Target, an ATPase from Bacteroidota: MNEALTILDAVPACTVINTRIMHAPKDQVFSAWAEPDLLKKWWGPNGFSNSFHLFDFSEGGRWSFIMHGPDGRNYPNESQFVKINPPELIVLNHLSNPKFQVQASFEELPDDRTRLGFTMIFPTEEECNALRAFVHEKNEENFNRLEAVLSGM

Starting nanobody: QVQLQESGGGLVQAGGSLRLSCAASERLSDLLAAGWFRQGPGKEREFAAAILLASGITYYADSVKGRFTISRDNDKNTVYLQMNSLKPDDTAVYYCAAIMGFYNTDYSEEEDYNYWGQGTQVTVSS

Computed backbone of the complex, before any changes:
């Protein structure tokens, strides 16, 4: 069940990485993760929506929600925050299946821009290989949705 | 909503071959996986084969391994099932199915499949 609240090493064989330059200040990009009313608008690939049951944005805090798919199905999700260093780093464990750790990093760039790093670490190379290509593409969709939220702020 | 349309079913003699096609209404890259299930006379629907649409990794039921090959053509939004060395026991309605998201990852479990075609009959005669 719950592992120790440990930041995992991003071993390449088990890791999927997405990076994007967001045209918004670092604090603003971070707030889109920290504010549940913002986060629910963009979390997930195209066609998904969210109903949050619990969002305790603190180290060790739980994040419980339902993703509503365009297929009409509901996907329960459970996560736990491992580390929160505002406005630079969020680490969370995705506890429901499939299990993985997310490490989100926010690097300030000139002209009110932010380099957002999104690192997913899977428990095994086998699981990562099965999901890598699909997940990488869906994370890009997720980033497009985040950009839309940021542009409306 | 993903719509799946099977084709290619029919009557074939034992030992013969048949190729099933499944056309999807969405890009295959928008789906995690596709699979083929089959339901023989008086039997429950059972898993035959699955493919992860981005990676091409495949899974097979023991009863068809070595005889059936699942594949896809992402440019045509089509999944295929090549069936060789057919036996009378392969007689069934064959269903194409797809998994949309990676939140349910048992590719042999029909309850994890979000979208289903209407099925195509394959009959293998002696």
């Amino acid at each position: 069940m719950n592992e120790a609240l440990t930041i995992l090493d991003a071993v390449p064989a088990c890791t999927v990485i997405n990076t994007r330059i967001m045209h918004a200040p670092k604090d603003q990009v971070f707030s889109a993760w920290a504010e549940p009313d913002l986060l629910k608008k963009w979390w997930g690939p195209n066609g998904f929506s969210n109903s949050f049951h619990l969002f305790d944005f603190s180290e060790g805090g739980r994040w419980s929600f339902i993703m509503h798919g365009p297929d009409g199905r509901n996907y329960p999700n459970e996560s736990q925050f491992v580390k929160i260093n505002p406005p630079e780093l969020i680490v969370l464990n995705h506890l429901s299946n499939p299990k993985f750790q997310v490490q989100a990093s926010f690097e300030e760039l000139p002209d009110d821009r932010t380099r957002l790093g999104f690192t997913m670490i899977f428990p095994t190379e086998e699981e990562c290989n099965a999901l890598r290509a699909f997940v990488h593409e869906k994370n890009e969709e997720n980033f497009n949705r985040l950009e839309a939220v940021l542009s409306g702020m | 909503q993903v719509q799946l349309q099977e084709s290619g079913g029919g009557l074939v003699q034992a030992g013969g071959s048949l190729r099933l096609s499944c056309a999807a209404s969405e890009r295959l890259s928008d789906l995690l996986a596709a699979g083929w299930f089959r339901q023989g006379p008086g039997k429950e629907r059972e898993f035959a084969a699955a493919i992860l649409l981005a990676s091409g990794i495949t899974y097979y039921a023991d009863s068809v391994k070595g005889r059936f090959t699942i594949s896809r053509d992402n440019d045509k939004n089509t999944v295929y099932l090549q069936m060789n060395s057919l036996k009378p026991d392969d007689t069934a309605v064959y269903y194409c199915a797809a998994i949309m998201g990676f939140y349910n990852t048992d590719y042999s479990e029909e309850e994890d499949y979000n979208y289903w075609g209407q099925g195509t009959q394959v009959t293998v005669s002696s």

The site spans a helical patch around target A130, L131 and F134, a loop carrying target P98, and a strand-and-loop region including target F48, M67, D71, R73 and Y75. The nanobody's CDR1 and CDR2 loops meet the helical patch, while CDR3 reaches across the site.

All structures and outcomes here are computed predictions, untested by experiment. Numbering is sequential along each chain, and "position" always refers to the binder. The starting nanobody is the first working design.

## Round 1

The edits are L to F at position 32 (CDR1), which contacts target F134, and N to D at position 114 (CDR3), which hydrogen-bonds to target D71 and Y75. Is affinity gained or lost?

Result: Predicted affinity falls, so both edits are dropped. No reliable pose emerges. Repulsion between the new carboxylate and target D71 may contribute.

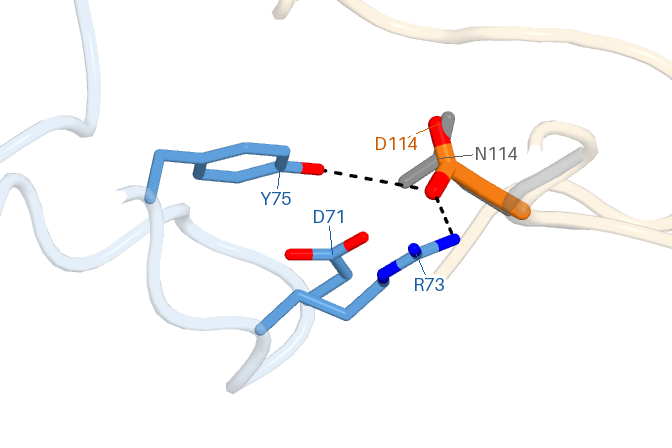
N to D at position 114, with the old side chain gray, the new one orange, and target D71, R73 and Y75 blue. Each close-up shows one of several predicted models, with close polar atoms joined by dashes; a bond that most other predictions lack is treated as absent in the text.

## Round 2

The edit is Y to F at position 103 (CDR3), which rests against target M67 and Y75. Would this variant bind less well?

Result: No, it is predicted to bind better and becomes the working design. The ring keeps both contacts and adds target F48. Losing the hydroxyl probably suits these nonpolar surroundings.

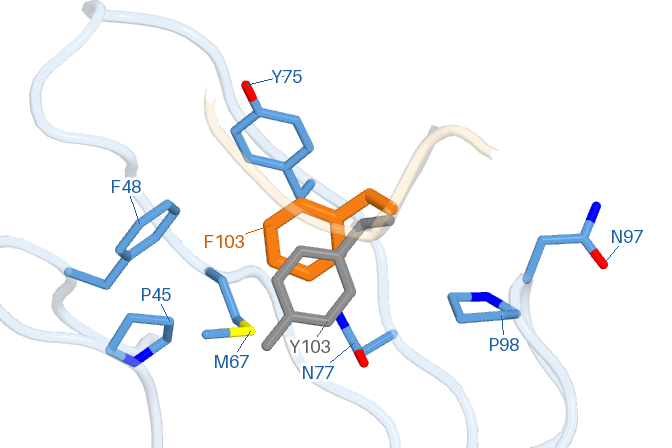
Y to F at position 103, with target F48, M67 and Y75.

## Round 3

CDR1 takes S to E at position 29, which grazes target F134 and E137, and L to F at position 31, which grazes F134. CDR2 takes S to L at position 55, lightly touching target N129 and A130. What is the verdict?

Result: Unfavorable, with much weaker predicted binding and no dependable pose. The edits are discarded. Charge repulsion near target E137 or crowding at the helix could be responsible.

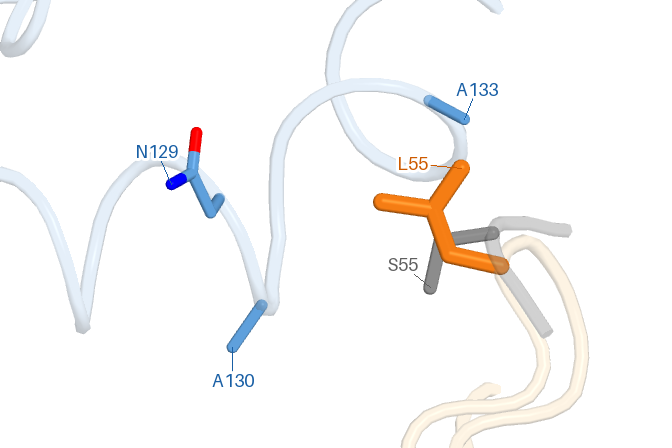
S to L at position 55, with target N129, A130 and A133.

## Round 4

The edits are A to I at position 54 (CDR2), against target A133 and F134; F to L at position 102 (CDR3), among target P98, F100, L131, F134 and V135; and F to H at position 103, against target F48, M67 and Y75. Is this a poorer binder?

Result: Yes, it is predicted to be poorer and is set aside. Position 54 keeps its partners, but position 102 retains only target P98 and L131, and position 103 only Y75. Reduced hydrophobic packing in CDR3 is the likely cost.

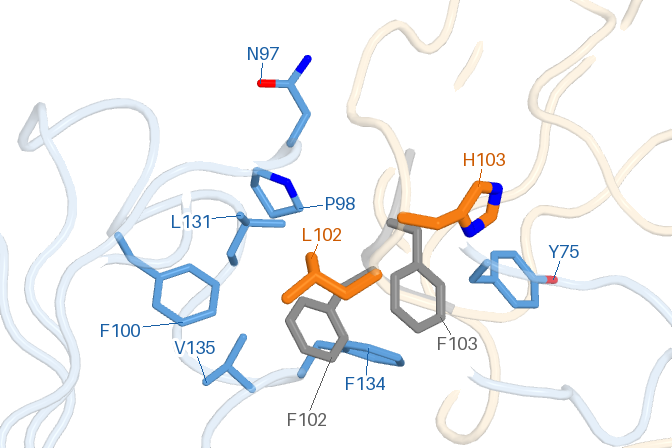
F to L at position 102 and F to H at position 103, with target Y75, P98 and L131.

## Round 5

The edits are L to V at position 32, against target L131 and F134; I to Y at position 57 (CDR2), brushing target N129 and A130; and Y to D at position 113 (CDR3), whose backbone hydrogen-bonds to target R73. Does binding improve?

Result: No, predicted binding declines sharply, and the working design stands. Without a trustworthy pose, the loss cannot be traced to any one edit.

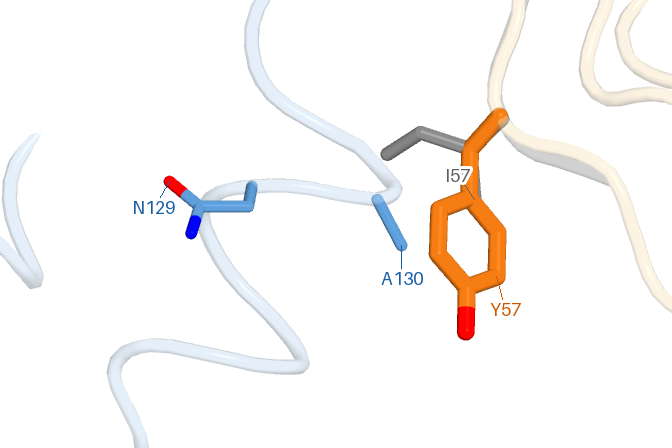
I to Y at position 57, overlaid on the earlier design's pose beside target N129 and A130.

## Round 6

The edit is F to E at position 102, whose ring sits among target P98, F100, L131, F134 and V135. Does affinity rise or fall?

Result: Predicted affinity falls steeply, and phenylalanine stays. The variant cannot be placed reliably. Burying a charge in this hydrophobic pocket probably strips away its water without compensation.

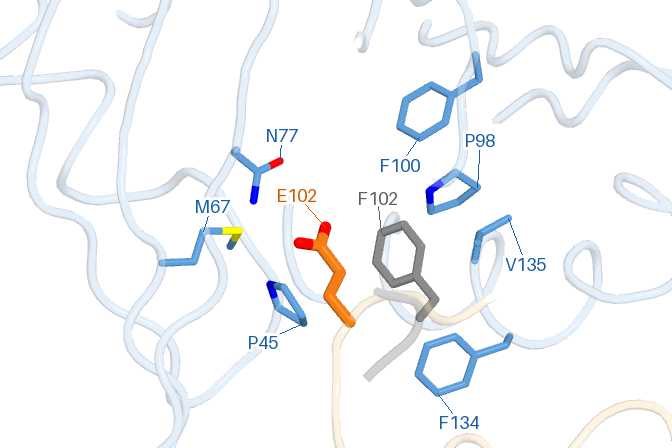
F to E at position 102, with target P98, F100, F134 and V135.

## Round 7

The edit is T to A at position 105 (CDR3), which just reaches target P98. Would binding weaken?

Result: Yes, it is predicted to weaken, so threonine stays. Alanine makes no lasting target contact. So faint a lost contact hardly explains the result; threonine may help shape the loop.

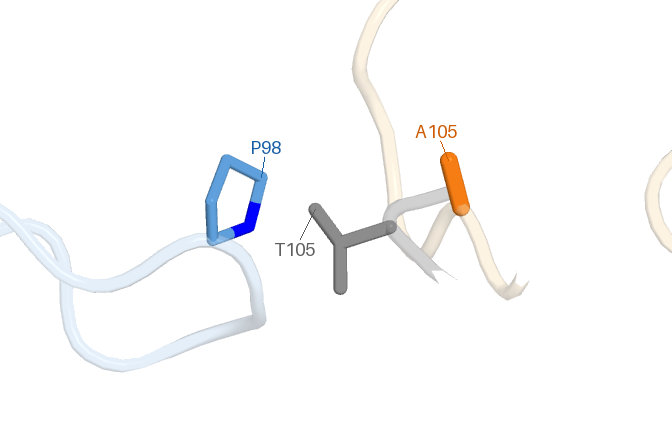
T to A at position 105, with target P98.

## Round 8

The edits are D to V at position 30 (CDR1), near the similarly charged target E137 and E141; F to L at position 103, against target F48, M67 and Y75; and Y to H at position 113, backbone-bonded to target R73. How does binding fare?

Result: It is predicted to be far weaker, and nothing is kept. Valine only skims target F134 and K138, leucine loses target F48, and histidine loses the bond to R73. These losses may outweigh any relief of charge repulsion.

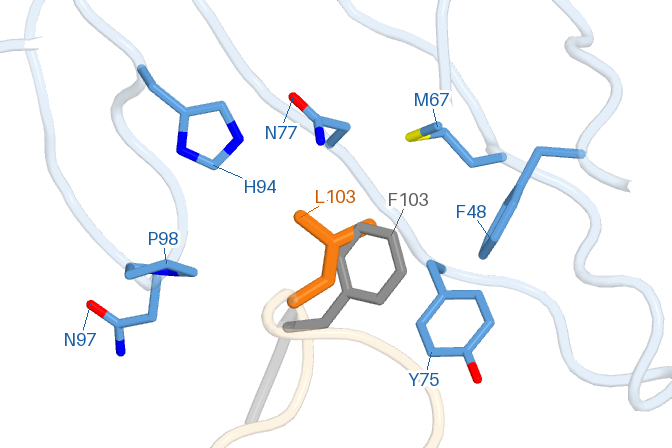
F to L at position 103, with target F48, M67 and Y75.

## Round 9

The edits are L to Q at position 52 (CDR2), against target A130; F to V at position 103, against target F48, M67 and Y75; and N to Q at position 114, hydrogen-bonded to target D71 and Y75. Is this binder poorer?

Result: Yes, far poorer by prediction, and it is discarded. No clear pose emerges. Valine may be too short to replace the ring, though either glutamine could also contribute.

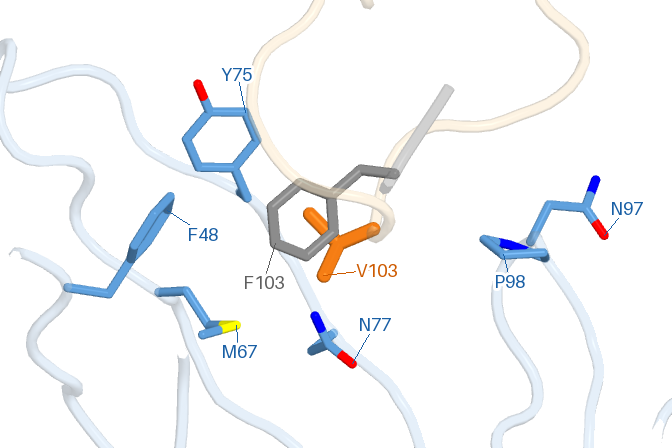
F to V at position 103, with target F48, M67 and Y75.

## Round 10

The edit is S to Y at position 55, in light contact with target N129 and A130. Does this improve on the working design?

Result: No, computed binding declines greatly, so serine stays. The pose is uncertain, but a bulky residue probably cannot fit beside the helix, consistent with leucine in round 3.

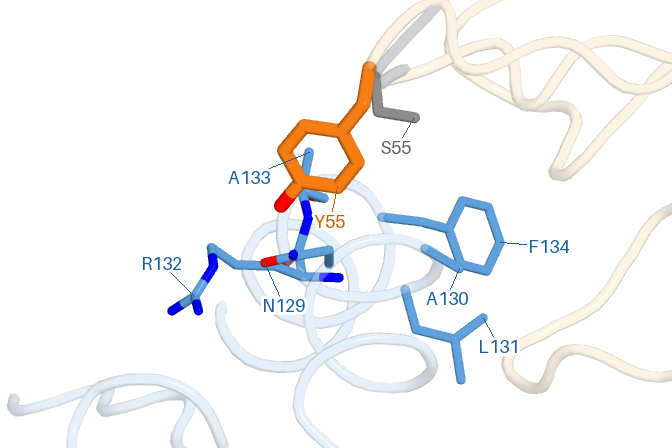
S to Y at position 55, overlaid on the earlier design's pose beside target N129, A130 and A133.

## Round 11

The edits are G to T at position 101 (CDR3), which has no stable target contact, and F to M at position 102, in the pocket between target P98 and F134. Is affinity gained or lost?

Result: Predicted affinity is gained, and both edits join the working design. Threonine meets target Y75, while methionine contacts target P98, F100 and V135 but not L131 or F134. Binder N104 gains a hydrogen bond to target Y75, and binder F103 loses target F48. Added packing and a flexible nonpolar pocket filler may both help, but their effects cannot be separated.

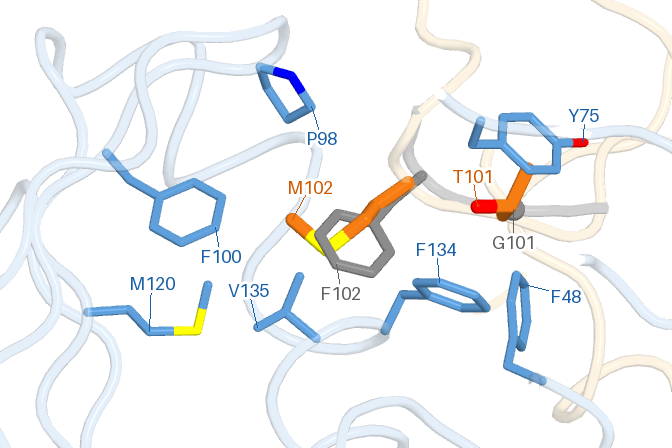
G to T at position 101 and F to M at position 102, with target Y75, P98, F100 and V135.

## Round 12

The edits are L to F at position 32, against target L131 and F134; L to Q at position 52, against target A130; and N to D at position 104 (CDR3), hydrogen-bonded to target Y75. Would this variant bind less well?

Result: Yes, in the prediction, and it is dropped. Phenylalanine keeps the same partners, glutamine only grazes target A130, and aspartate trades the hydrogen bond for a glancing contact with target N97. Other contacts shift both ways, but the losses at positions 52 and 104 plausibly matter.

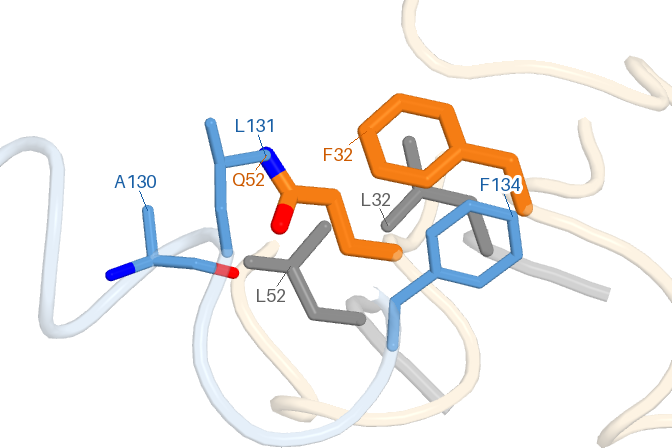
L to F at position 32 and L to Q at position 52, with target A130, L131 and F134.

## Round 13

The edits are L to S at position 52, against target A130, and M to T at position 102, against target P98, F100 and V135. What is the verdict?

Result: Unfavorable, with much weaker modelled binding, so neither is kept. No convincing pose is found. Shorter, more polar side chains probably cover these nonpolar surfaces poorly.

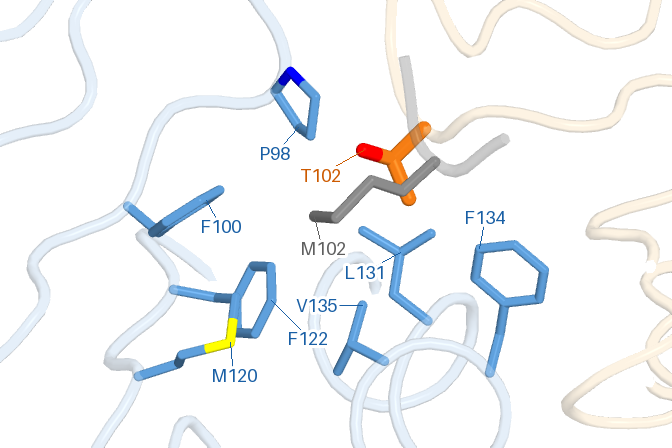
M to T at position 102, with target P98, F100 and V135.

## Round 14

The edits are I to V at position 57, brushing target N129 and A130, and Y to R at position 113, backbone-bonded to target R73. Is this a poorer binder?

Result: Yes, it is predicted to be far poorer and is rejected. Its pose is unresolved. Arginine might repel target R73, but acidic and neutral replacements also accompanied large losses, so tyrosine may support the loop's shape. No round isolates it.

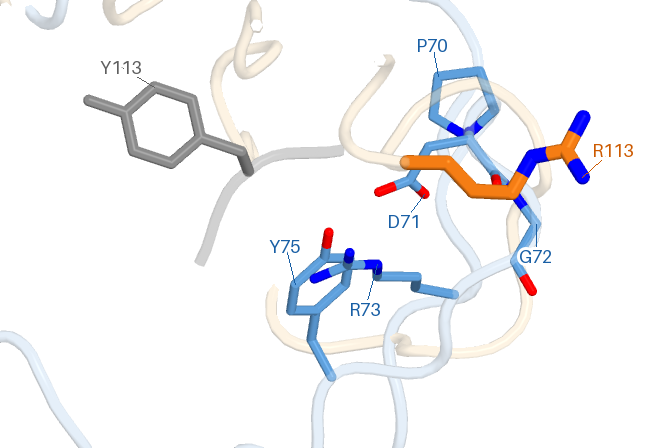
Y to R at position 113, overlaid on the earlier design's pose near target D71 and R73.

## Round 15

The edits are L to I at position 52, against target A130; M to L at position 100 (CDR3), against target P70 and D71; and Y to L at position 107 (CDR3), grazing target A130 and L131. Does binding improve?

Result: Yes, predicted binding improves, and all three are carried forward. Position 100 adds target F48, while position 52 loosens and position 107 loses steady contact. Binder A54 and I57 gain packing on the helix, and binder S55 hydrogen-bonds to the backbone of target A130. This reseating may outweigh the lost salt bridge from position 30 to target K138, packing from position 32 to target L131, and hydrogen bond from position 104 to target Y75.

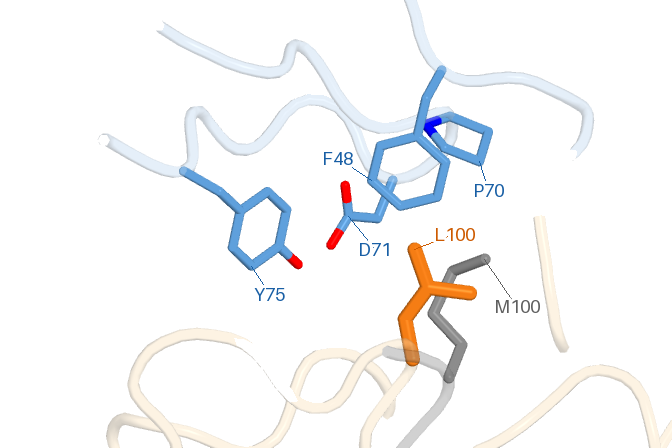
M to L at position 100, with target F48, P70 and D71.

## Round 16

The edit is Y to G at position 115 (CDR3), which lies against target D71. Does affinity rise or fall?

Result: Predicted affinity falls, so tyrosine stays. Glycine loses that contact, position 57 loses target N129, and position 101 loses target F48. Extra loop flexibility may loosen the wider interface.

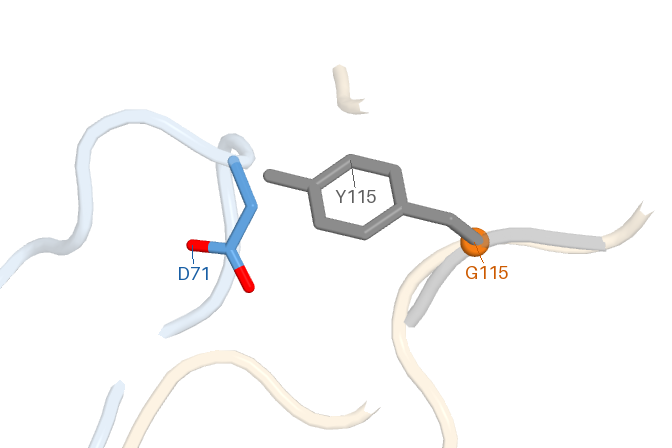
Y to G at position 115, with target D71.

## Round 17

The edits are L to F at position 100, against target F48, P70 and D71, and T to A at position 101, against target F48 and Y75. Would this variant bind less well?

Result: No, it is expected to bind about as well, and the working design is unchanged. Phenylalanine keeps leucine's partners, while alanine keeps only target Y75. Position 102 swaps target L131 for F134, position 30 gains a backbone hydrogen bond to target K138, and position 114 loses its bond to target Y75. The changes appear to cancel.

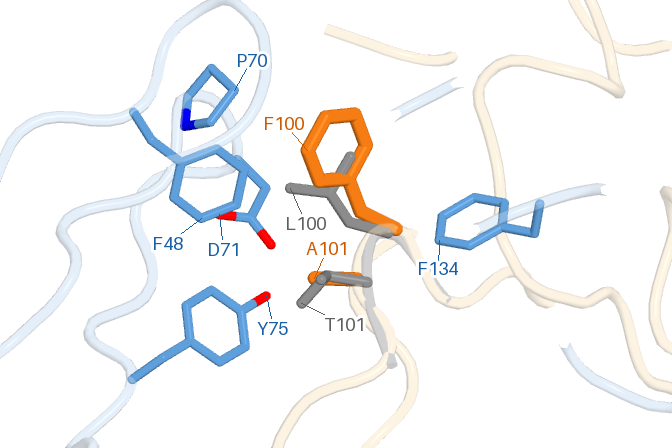
L to F at position 100 and T to A at position 101, with target F48, P70, D71 and Y75.

## The final design

The best design comes from round 15: QVQLQESGGGLVQAGGSLRLSCAASERLSDLLAAGWFRQGPGKEREFAAAIILASGITYYADSVKGRFTISRDNDKNTVYLQMNSLKPDDTAVYYCAAILTMFNTDLSEEEDYNYWGQGTQVTVSS

It carries I52, L100, T101, M102, F103 and L107, and is predicted to bind far better than the start, with a confidently modelled interface.

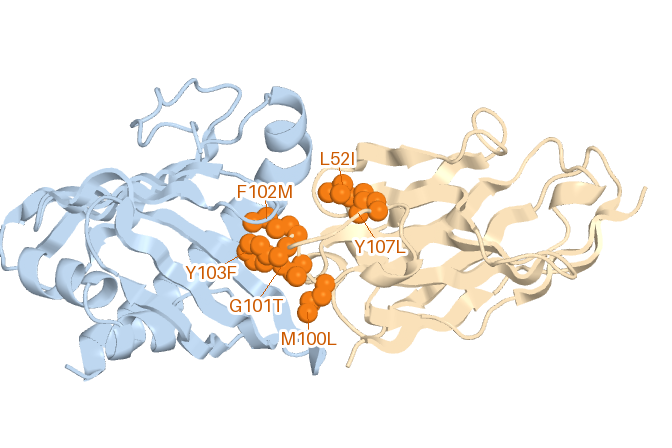
The final complex, with the target pale blue, the binder pale orange and side chains changed from the start as orange spheres.

## What this target wants

The predictions favor a largely hydrophobic CDR3 core. Position 100 suits leucine, and apparently phenylalanine, against target F48 and P70. Position 102 needs a large nonpolar side chain for the pocket at target P98, F100 and V135, with methionine alongside threonine at position 101 faring best. Position 103 favors phenylalanine against target M67 and Y75.

Around this core, they favor keeping binder N104 and N114 for hydrogen bonds, T105 in the loop, and Y113 and Y115 beside target R73 and D71. The helical patch suits nonpolar residues at positions 32, 52, 54 and 57, with a small serine at position 55.

The clearest predicted liabilities are negative charge at position 102 and bulk at position 55, followed by trimming position 105 or 115. Polar residues at position 52, smaller ones at position 103 and replacements at position 113 also look unfavorable, though only combined edits support that reading.